# A nanobody on the strands of a phage protein

The surface this nanobody covers is a run of strands and their adjoining loops on a small phage protein, where aromatic and aliphatic side chains lie among acidic ones. Structures and outcomes here are computed, with each effect inferred by comparing modelled interfaces, and nothing is measured.

Target: MKNLEELKNRAIESGFKYAYGRFEEEVTPPHLIVTSPESDNFSADDKVFLKVNSLILELTTIKKDLEIENKIEENILYDVVWSKEETNIDDENVYNVSYFFEI

Starting nanobody: QVQLQESGGGLVQAGGSLRLSCAASGTTIKNAYLGWYRQAPGKERELVAGITFLGRTGYADSVKGRFTISRDNAKNTVYLQMNSLKPEDTAVYYCAVLKYLPDRRGEFEKYWGQGTQVTVSS

Numbering is sequential along each chain and follows no antibody scheme. Every substitution is in the binder, and each step modifies the running best, initially the starting nanobody.

## CDR2 and the flanking loops

We begin with leucine 54 to valine and glycine 58 to alanine. Leu54 rests on target Val81, Phe101 and Glu102, while Gly58 grazes target Phe49 and Leu50. In silico, the pair should lower affinity. Ala58 meets target Phe49, but Val54 keeps only Glu102, probably being too short to reach the hydrophobic partners.

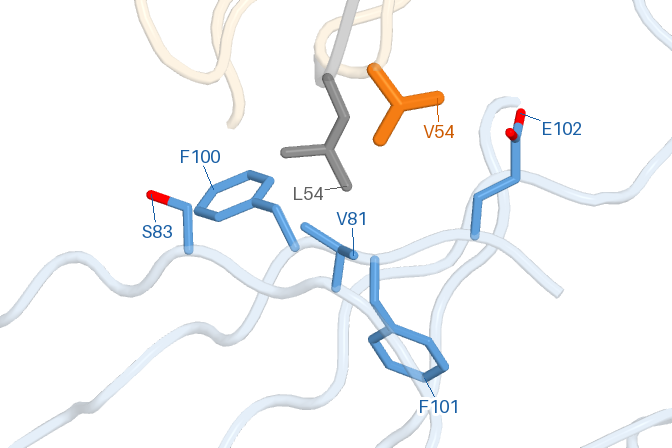
Leucine 54 to valine near target Val81, Phe101 and Glu102, with the old side chain gray, the new orange and target residues blue. Dashes in these pictures mark polar contacts in a single prediction; a bond that most other predictions lack is treated as absent in the text.

Next come lysine 30 to alanine and glycine 106 to arginine. Lys30 brushes target Ser83 and Lys84, and Gly106 brushes Thr35. With these in place, the binder is predicted to bind worse. Arg106 gains packing on target Ile33 and a salt bridge to Glu58, so its own contacts do not explain the loss.

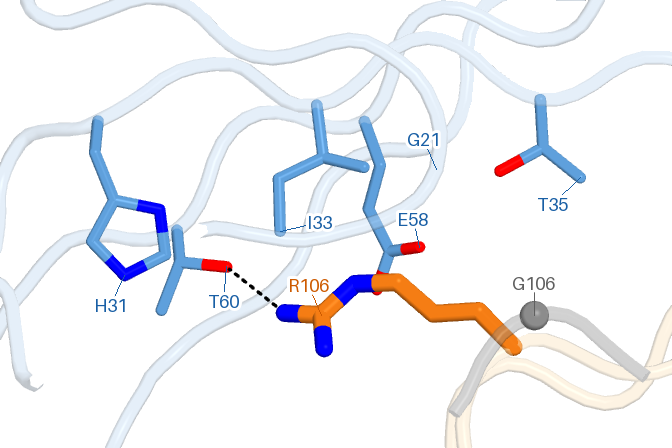
Glycine 106 to arginine near target Ile33, Thr35 and Glu58.

Threonine 52 to serine now accompanies leucine 54 to valine. Thr52 hydrogen-bonds to target Glu102, which Leu54 also touches. The variant is expected to associate far less readily than the running best. Ser52 keeps the bond, while Val54 again loses target Val81 and Phe101. The steeper fall hints that the threonine methyl matters too.

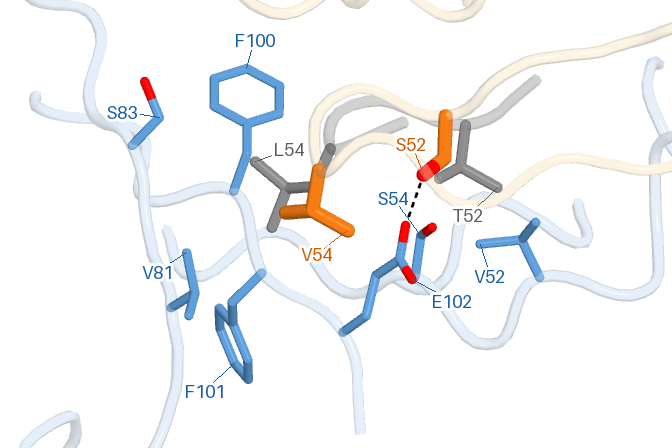
Threonine 52 to serine and leucine 54 to valine near target Val81, Phe101 and Glu102.

## CDR1 and CDR3 across the strands

This step combines asparagine 31 to phenylalanine, tyrosine 33 to lysine and proline 102 to leucine. Asn31 hydrogen-bonds to target Ser83 and Glu85; Tyr33 covers Pro37 and bonds to Glu38 and Ser54; Pro102 makes only glancing contact. Modelled affinity falls. Phe31 and Leu102 both lie against target Glu85 and Phe100, but the hydrogen bonds disappear, as does binder Lys99's salt bridge to Glu85. Greasy packing may compensate poorly around a carboxylate.

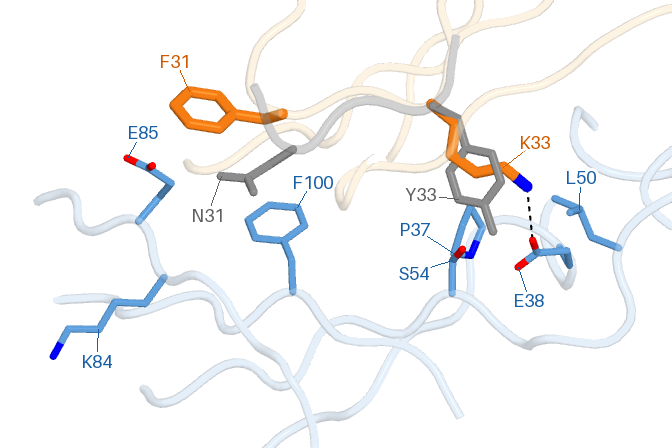
Asparagine 31 to phenylalanine and tyrosine 33 to lysine near target Pro37, Glu38, Glu85 and Phe100.

Tyrosine 33 to lysine is then paired with proline 102 to lysine, replacing the ring on target Pro37 and a proline loosely beside Asn96 and Ser98. The predicted binding is weaker. Lys33 reaches target Asp40 and Phe42, while Lys102 stays peripheral. The new salt bridge to Asp40 may not repay the tyrosine's hydrogen bonds.

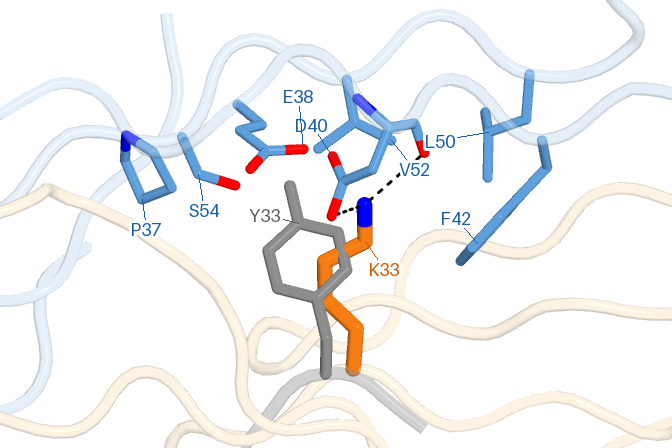
Tyrosine 33 to lysine near target Pro37, Asp40 and Phe42.

Now take asparagine 31 to aspartate, threonine 52 to glutamine and tyrosine 100 to serine. Asn31 and Thr52 bond to target Glu85 and Glu102, respectively; Tyr100 spans target Thr35, Ile56, Glu58 and Phe100, hydrogen-bonding to Glu58. The variant is predicted to associate far less readily. No reliable binding arrangement emerges, so charge repulsion at Asp31 and the missing ring remain conjectures.

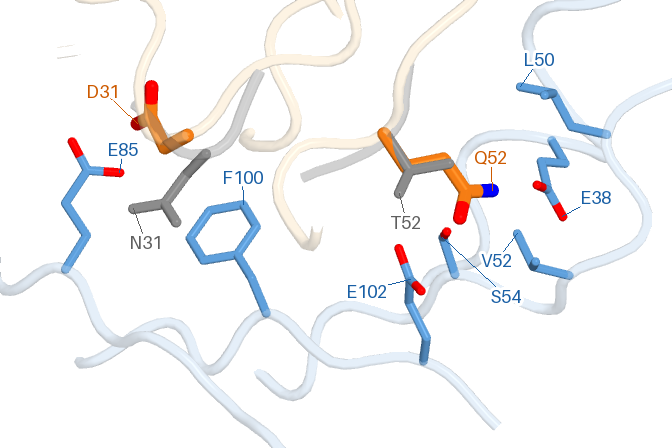
Threonine 52 to glutamine and asparagine 31 to aspartate, laid onto the earlier pose, near target Glu85 and Glu102.

Threonine 28 to alanine comes with tyrosine 100 to serine. Thr28 only skims target Glu85, whereas Tyr100 lies across the strands. In silico, affinity should drop sharply. Again the binder's placement is uncertain. Both such variants lack Tyr100, suggesting that its ring anchors the complex.

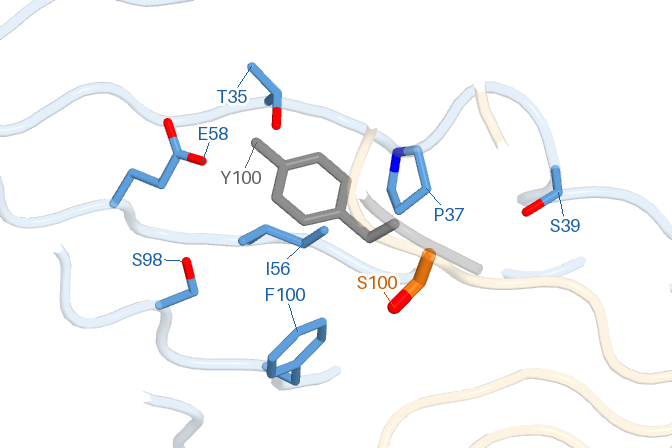
Tyrosine 100 to serine near target Thr35, Ile56, Glu58 and Phe100.

## Around target Pro37 and its neighbours

Consider tyrosine 33 to arginine, leucine 54 to proline and phenylalanine 108 to methionine. Tyr33 and Phe108 share target Pro37, Phe108 also touches Asn41 and Ile56, and Leu54 reaches Val81 and Phe101. The binder is expected to bind worse. Arg33 bonds to the target's Glu38 backbone, but Pro54 retains only Glu102 and Met108 only Pro37. Thinner hydrophobic packing is a likely cause.

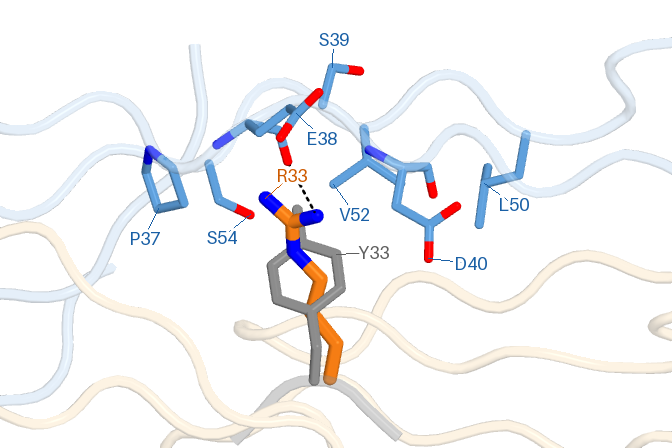
Tyrosine 33 to arginine near target Pro37, Glu38 and Val52.

Here the substitutions are tyrosine 33 to lysine, phenylalanine 53 to leucine and leucine 54 to threonine. Both rings touch target Pro37 and Ser54, and Leu54 lies against Val81. Computed association is less favorable. Lys33 meets target Phe42 and Thr54 bonds to Glu102, but the Ser54 and Val81 contacts go, which may outweigh those gains.

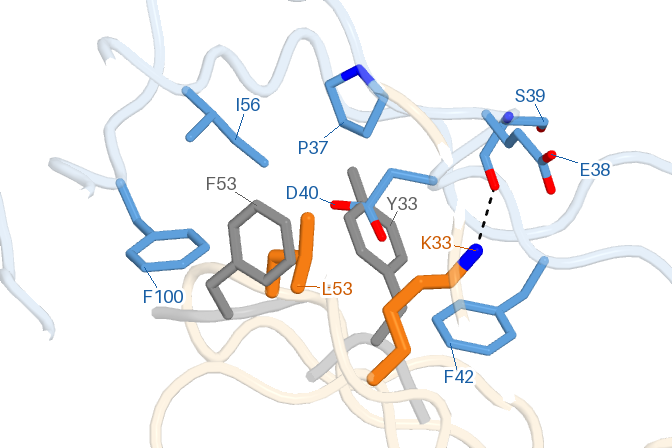
Tyrosine 33 to lysine and phenylalanine 53 to leucine near target Pro37, Phe42 and Phe100.

Within CDR3 we have glycine 106 to tyrosine, phenylalanine 108 to tyrosine and lysine 110 to arginine. Phe108 contacts target Pro37, Asn41 and Ile56; the other two hardly engage. In silico, these should reduce affinity. Tyr106 adds packing on target Ile33 and Glu58, and Tyr108 loses Asn41. Perhaps the loop needs glycine's backbone freedom.

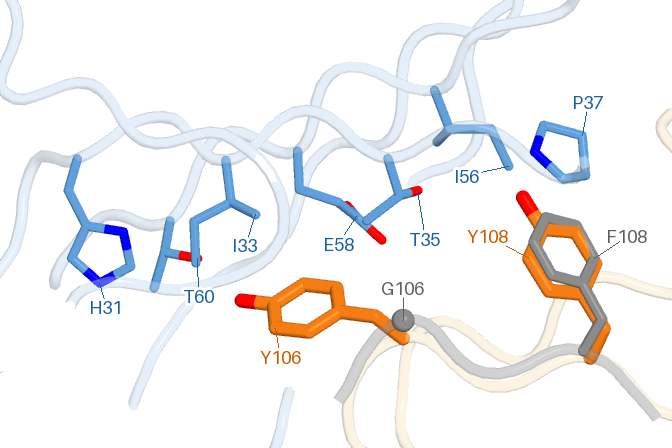
Glycine 106 to tyrosine and phenylalanine 108 to tyrosine near target Ile33, Pro37, Ile56 and Glu58.

Next are tyrosine 33 to arginine, phenylalanine 53 to tyrosine and tyrosine 59 to glutamate. Tyr33 bonds to target Glu38 and Ser54, Phe53 sits among Pro37, Ser54, Ile56 and Phe100, and Tyr59 grazes Phe49. The binder is predicted to bind better, and this becomes the running best. Arg33 lies along target Asp40 and Phe42 and bonds to the Asn41 backbone. Tyr53 loses target Ile56, Glu59 stays marginal, and the binder's framework gains contact with Phe42 and Phe49. Arginine plausibly suits this acidic loop, though no substitution is isolated.

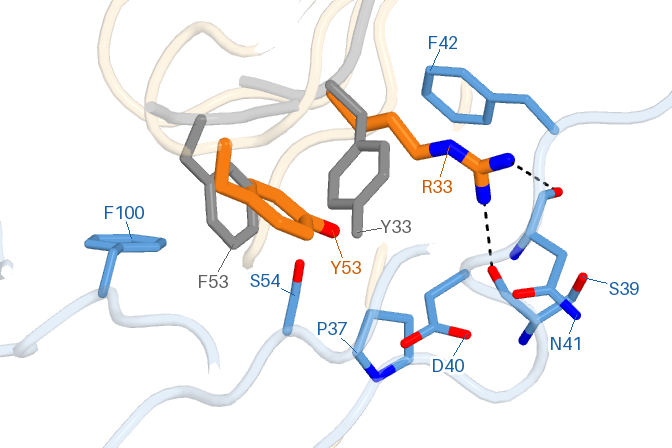
Tyrosine 33 to arginine and phenylalanine 53 to tyrosine near target Asp40, Asn41, Phe42 and Phe100.

On this background come asparagine 31 to arginine, leucine 54 to proline and aspartate 103 to serine. Asn31 bonds to target Ser83 and Glu85, Leu54 covers Val81 and Phe100 through Glu102, and Asp103 touches Ile89. Predicted association is far poorer. Arg31 pairs with target Glu85, but binder Lys99 loses that bridge, Pro54 keeps only Glu102, and Ser103 disengages. One salt bridge apparently just replaces another while packing shrinks.

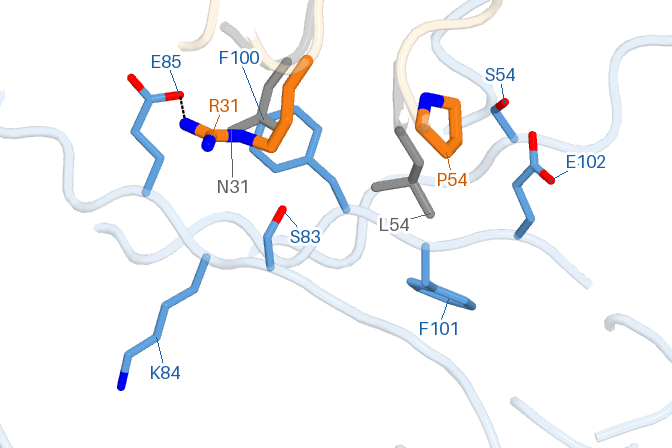
Asparagine 31 to arginine and leucine 54 to proline near target Glu85, Phe100 and Glu102.

Then come tyrosine 53 to phenylalanine and aspartate 103 to glutamate. Tyr53 contacts target Pro37, Ser54 and Phe100, and Asp103 contacts Ile89. In silico, the pair should raise affinity, and both are carried forward in the new running best. Phe53 keeps target Ser54 and Phe100, Glu103 loosens from Ile89, and binder Thr52 gains Phe42. These small shifts do not clearly explain the improvement.

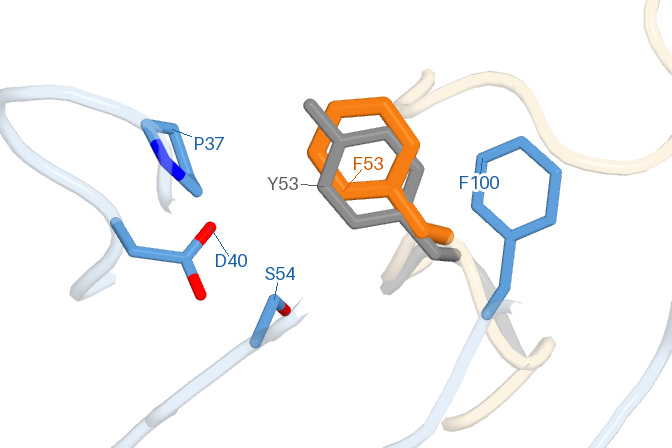
Tyrosine 53 to phenylalanine near target Pro37, Ser54 and Phe100.

## The packed core and its polar rim

Glycine 58 to tryptophan is joined by phenylalanine 108 to methionine. Gly58 skims target Phe49 and Leu50, while Phe108 now covers Thr35, Ser36, Pro37 and Ile56. The binder is expected to bind much worse. Trp58 reaches target Phe49, but Met108 holds only Pro37, and binder Arg33 loses its backbone hydrogen bonds. Added bulk and a lost ring could both unsettle the fit.

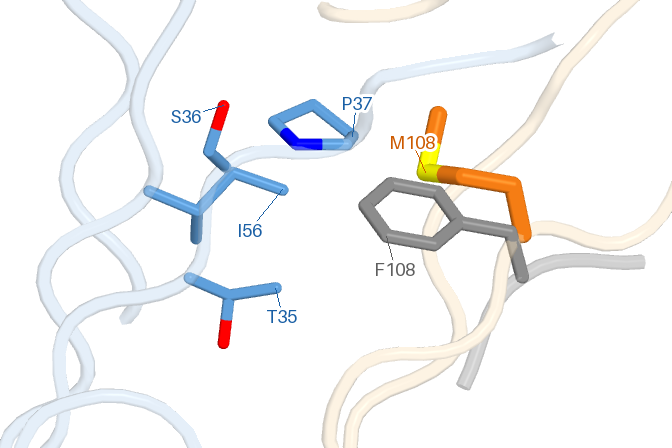
Phenylalanine 108 to methionine near target Thr35, Ser36, Pro37 and Ile56.

Take glycine 106 to asparagine with phenylalanine 108 to tyrosine. Gly106 lightly touches target Thr35 and Glu58, and Phe108 also meets Thr35. The variant is predicted to associate less readily. Asn106 contacts target Thr35 and bonds to the Gly21 backbone, while binder Tyr108 and Tyr100 both lose Thr35. The new side chain may crowd them away.

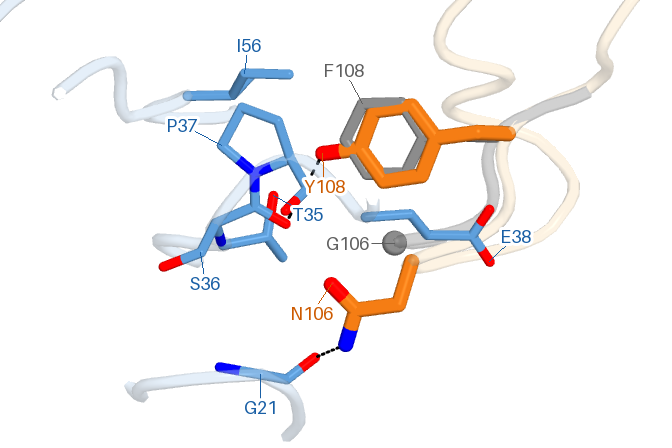
Glycine 106 to asparagine and phenylalanine 108 to tyrosine near target Gly21, Thr35 and Pro37.

In CDR2 we have threonine 52 to histidine and arginine 56 to asparagine. Thr52 touches target Phe42 and Val52 and bonds to Glu102; Arg56 touches Leu50, bonds to the Lys51 backbone and salt-bridges Glu102. Modelled affinity drops steeply. The binder shifts, with His52 keeping only target Val52 and Asn56 just a hydrogen bond to Glu102. Weakening the hold on this carboxylate probably contributes.

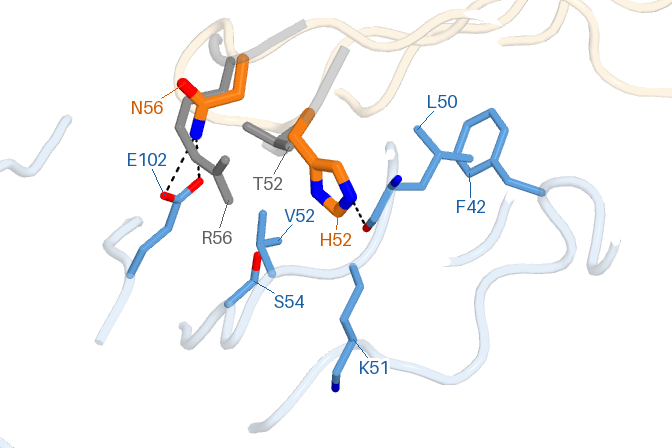
Threonine 52 to histidine and arginine 56 to asparagine near target Phe42, Val52 and Glu102.

Tyrosine 100 to aspartate comes with glycine 106 to isoleucine. Tyr100 spans target Thr35, Ile56, Glu58 and Phe100, and Gly106 sits loosely alongside. Predicted binding is far weaker. Asp100 retains only target Phe100, while Ile106 takes over the other three partners. An aliphatic patch apparently cannot replace the ring and its hydrogen bond, and aspartate may repel target Glu58.

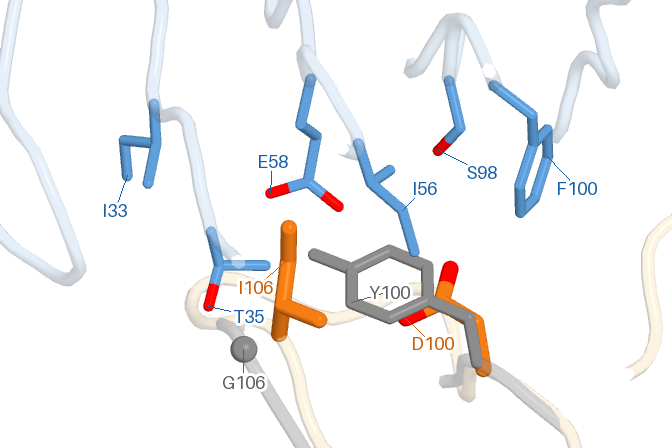
Tyrosine 100 to aspartate and glycine 106 to isoleucine near target Thr35, Ile56, Glu58 and Phe100.

Now consider asparagine 31 to isoleucine and leucine 54 to threonine. Asn31 bonds to target Ser83 and touches Phe100; Leu54 covers Val81 through Ser83 and Phe100 through Glu102. The variant is expected to associate much less readily. Ile31 touches target Glu85 and Phe100 without hydrogen bonding, Thr54 keeps only Glu102, and binder Lys99 loses its salt bridge. Each side chain seems mismatched to its site's polarity.

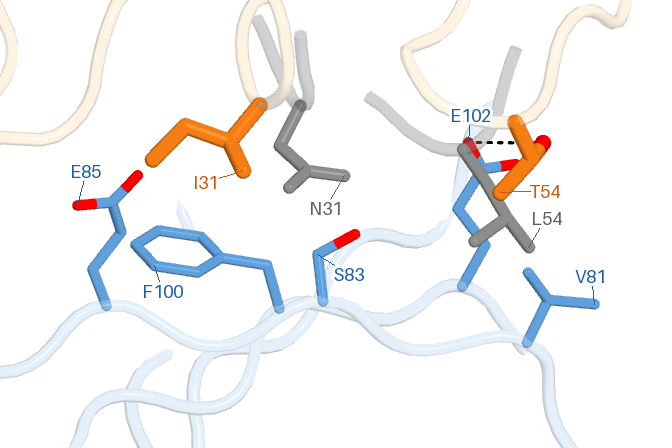
Asparagine 31 to isoleucine and leucine 54 to threonine near target Ser83, Glu85 and Glu102, with the old binder laid onto the new pose.

## What the surface asks of a binder

The overall best carries tyrosine 33 to arginine, tyrosine 59 to glutamate and aspartate 103 to glutamate. It is predicted to bind far better than the start, with a confidently modelled interface.

Best design: QVQLQESGGGLVQAGGSLRLSCAASGTTIKNARLGWYRQAPGKERELVAGITFLGRTGEADSVKGRFTISRDNAKNTVYLQMNSLKPEDTAVYYCAVLKYLPERRGEFEKYWGQGTQVTVSS

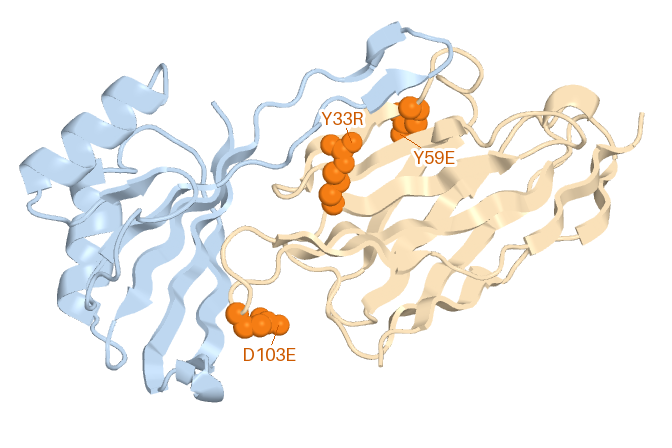
The whole final complex, with the target pale blue, the binder pale orange and side chains differing from the start as orange spheres.

Because substitutions came in groups, preferences at single positions are inferences. The predictions favor an aromatic core: binder Tyr100 across the strands with its hydroxyl on target Glu58, Phe108 over target Pro37 and Ile56, and Phe53 on target Phe100. Binder position 54 appears to need leucine's hydrophobic reach toward target Val81 and Phe101.

Around that core, they favor hydrogen-bond donors and positive charges: binder Arg33 at target Asp40, Thr52 and Arg56 at target Glu102, Lys99 at target Glu85, and Asn31 at target Ser83. They argue against shortening binder Leu54, removing the rings at 100 and 108, making position 31 hydrophobic, or filling out Gly58 and Gly106, even where doing so adds contacts.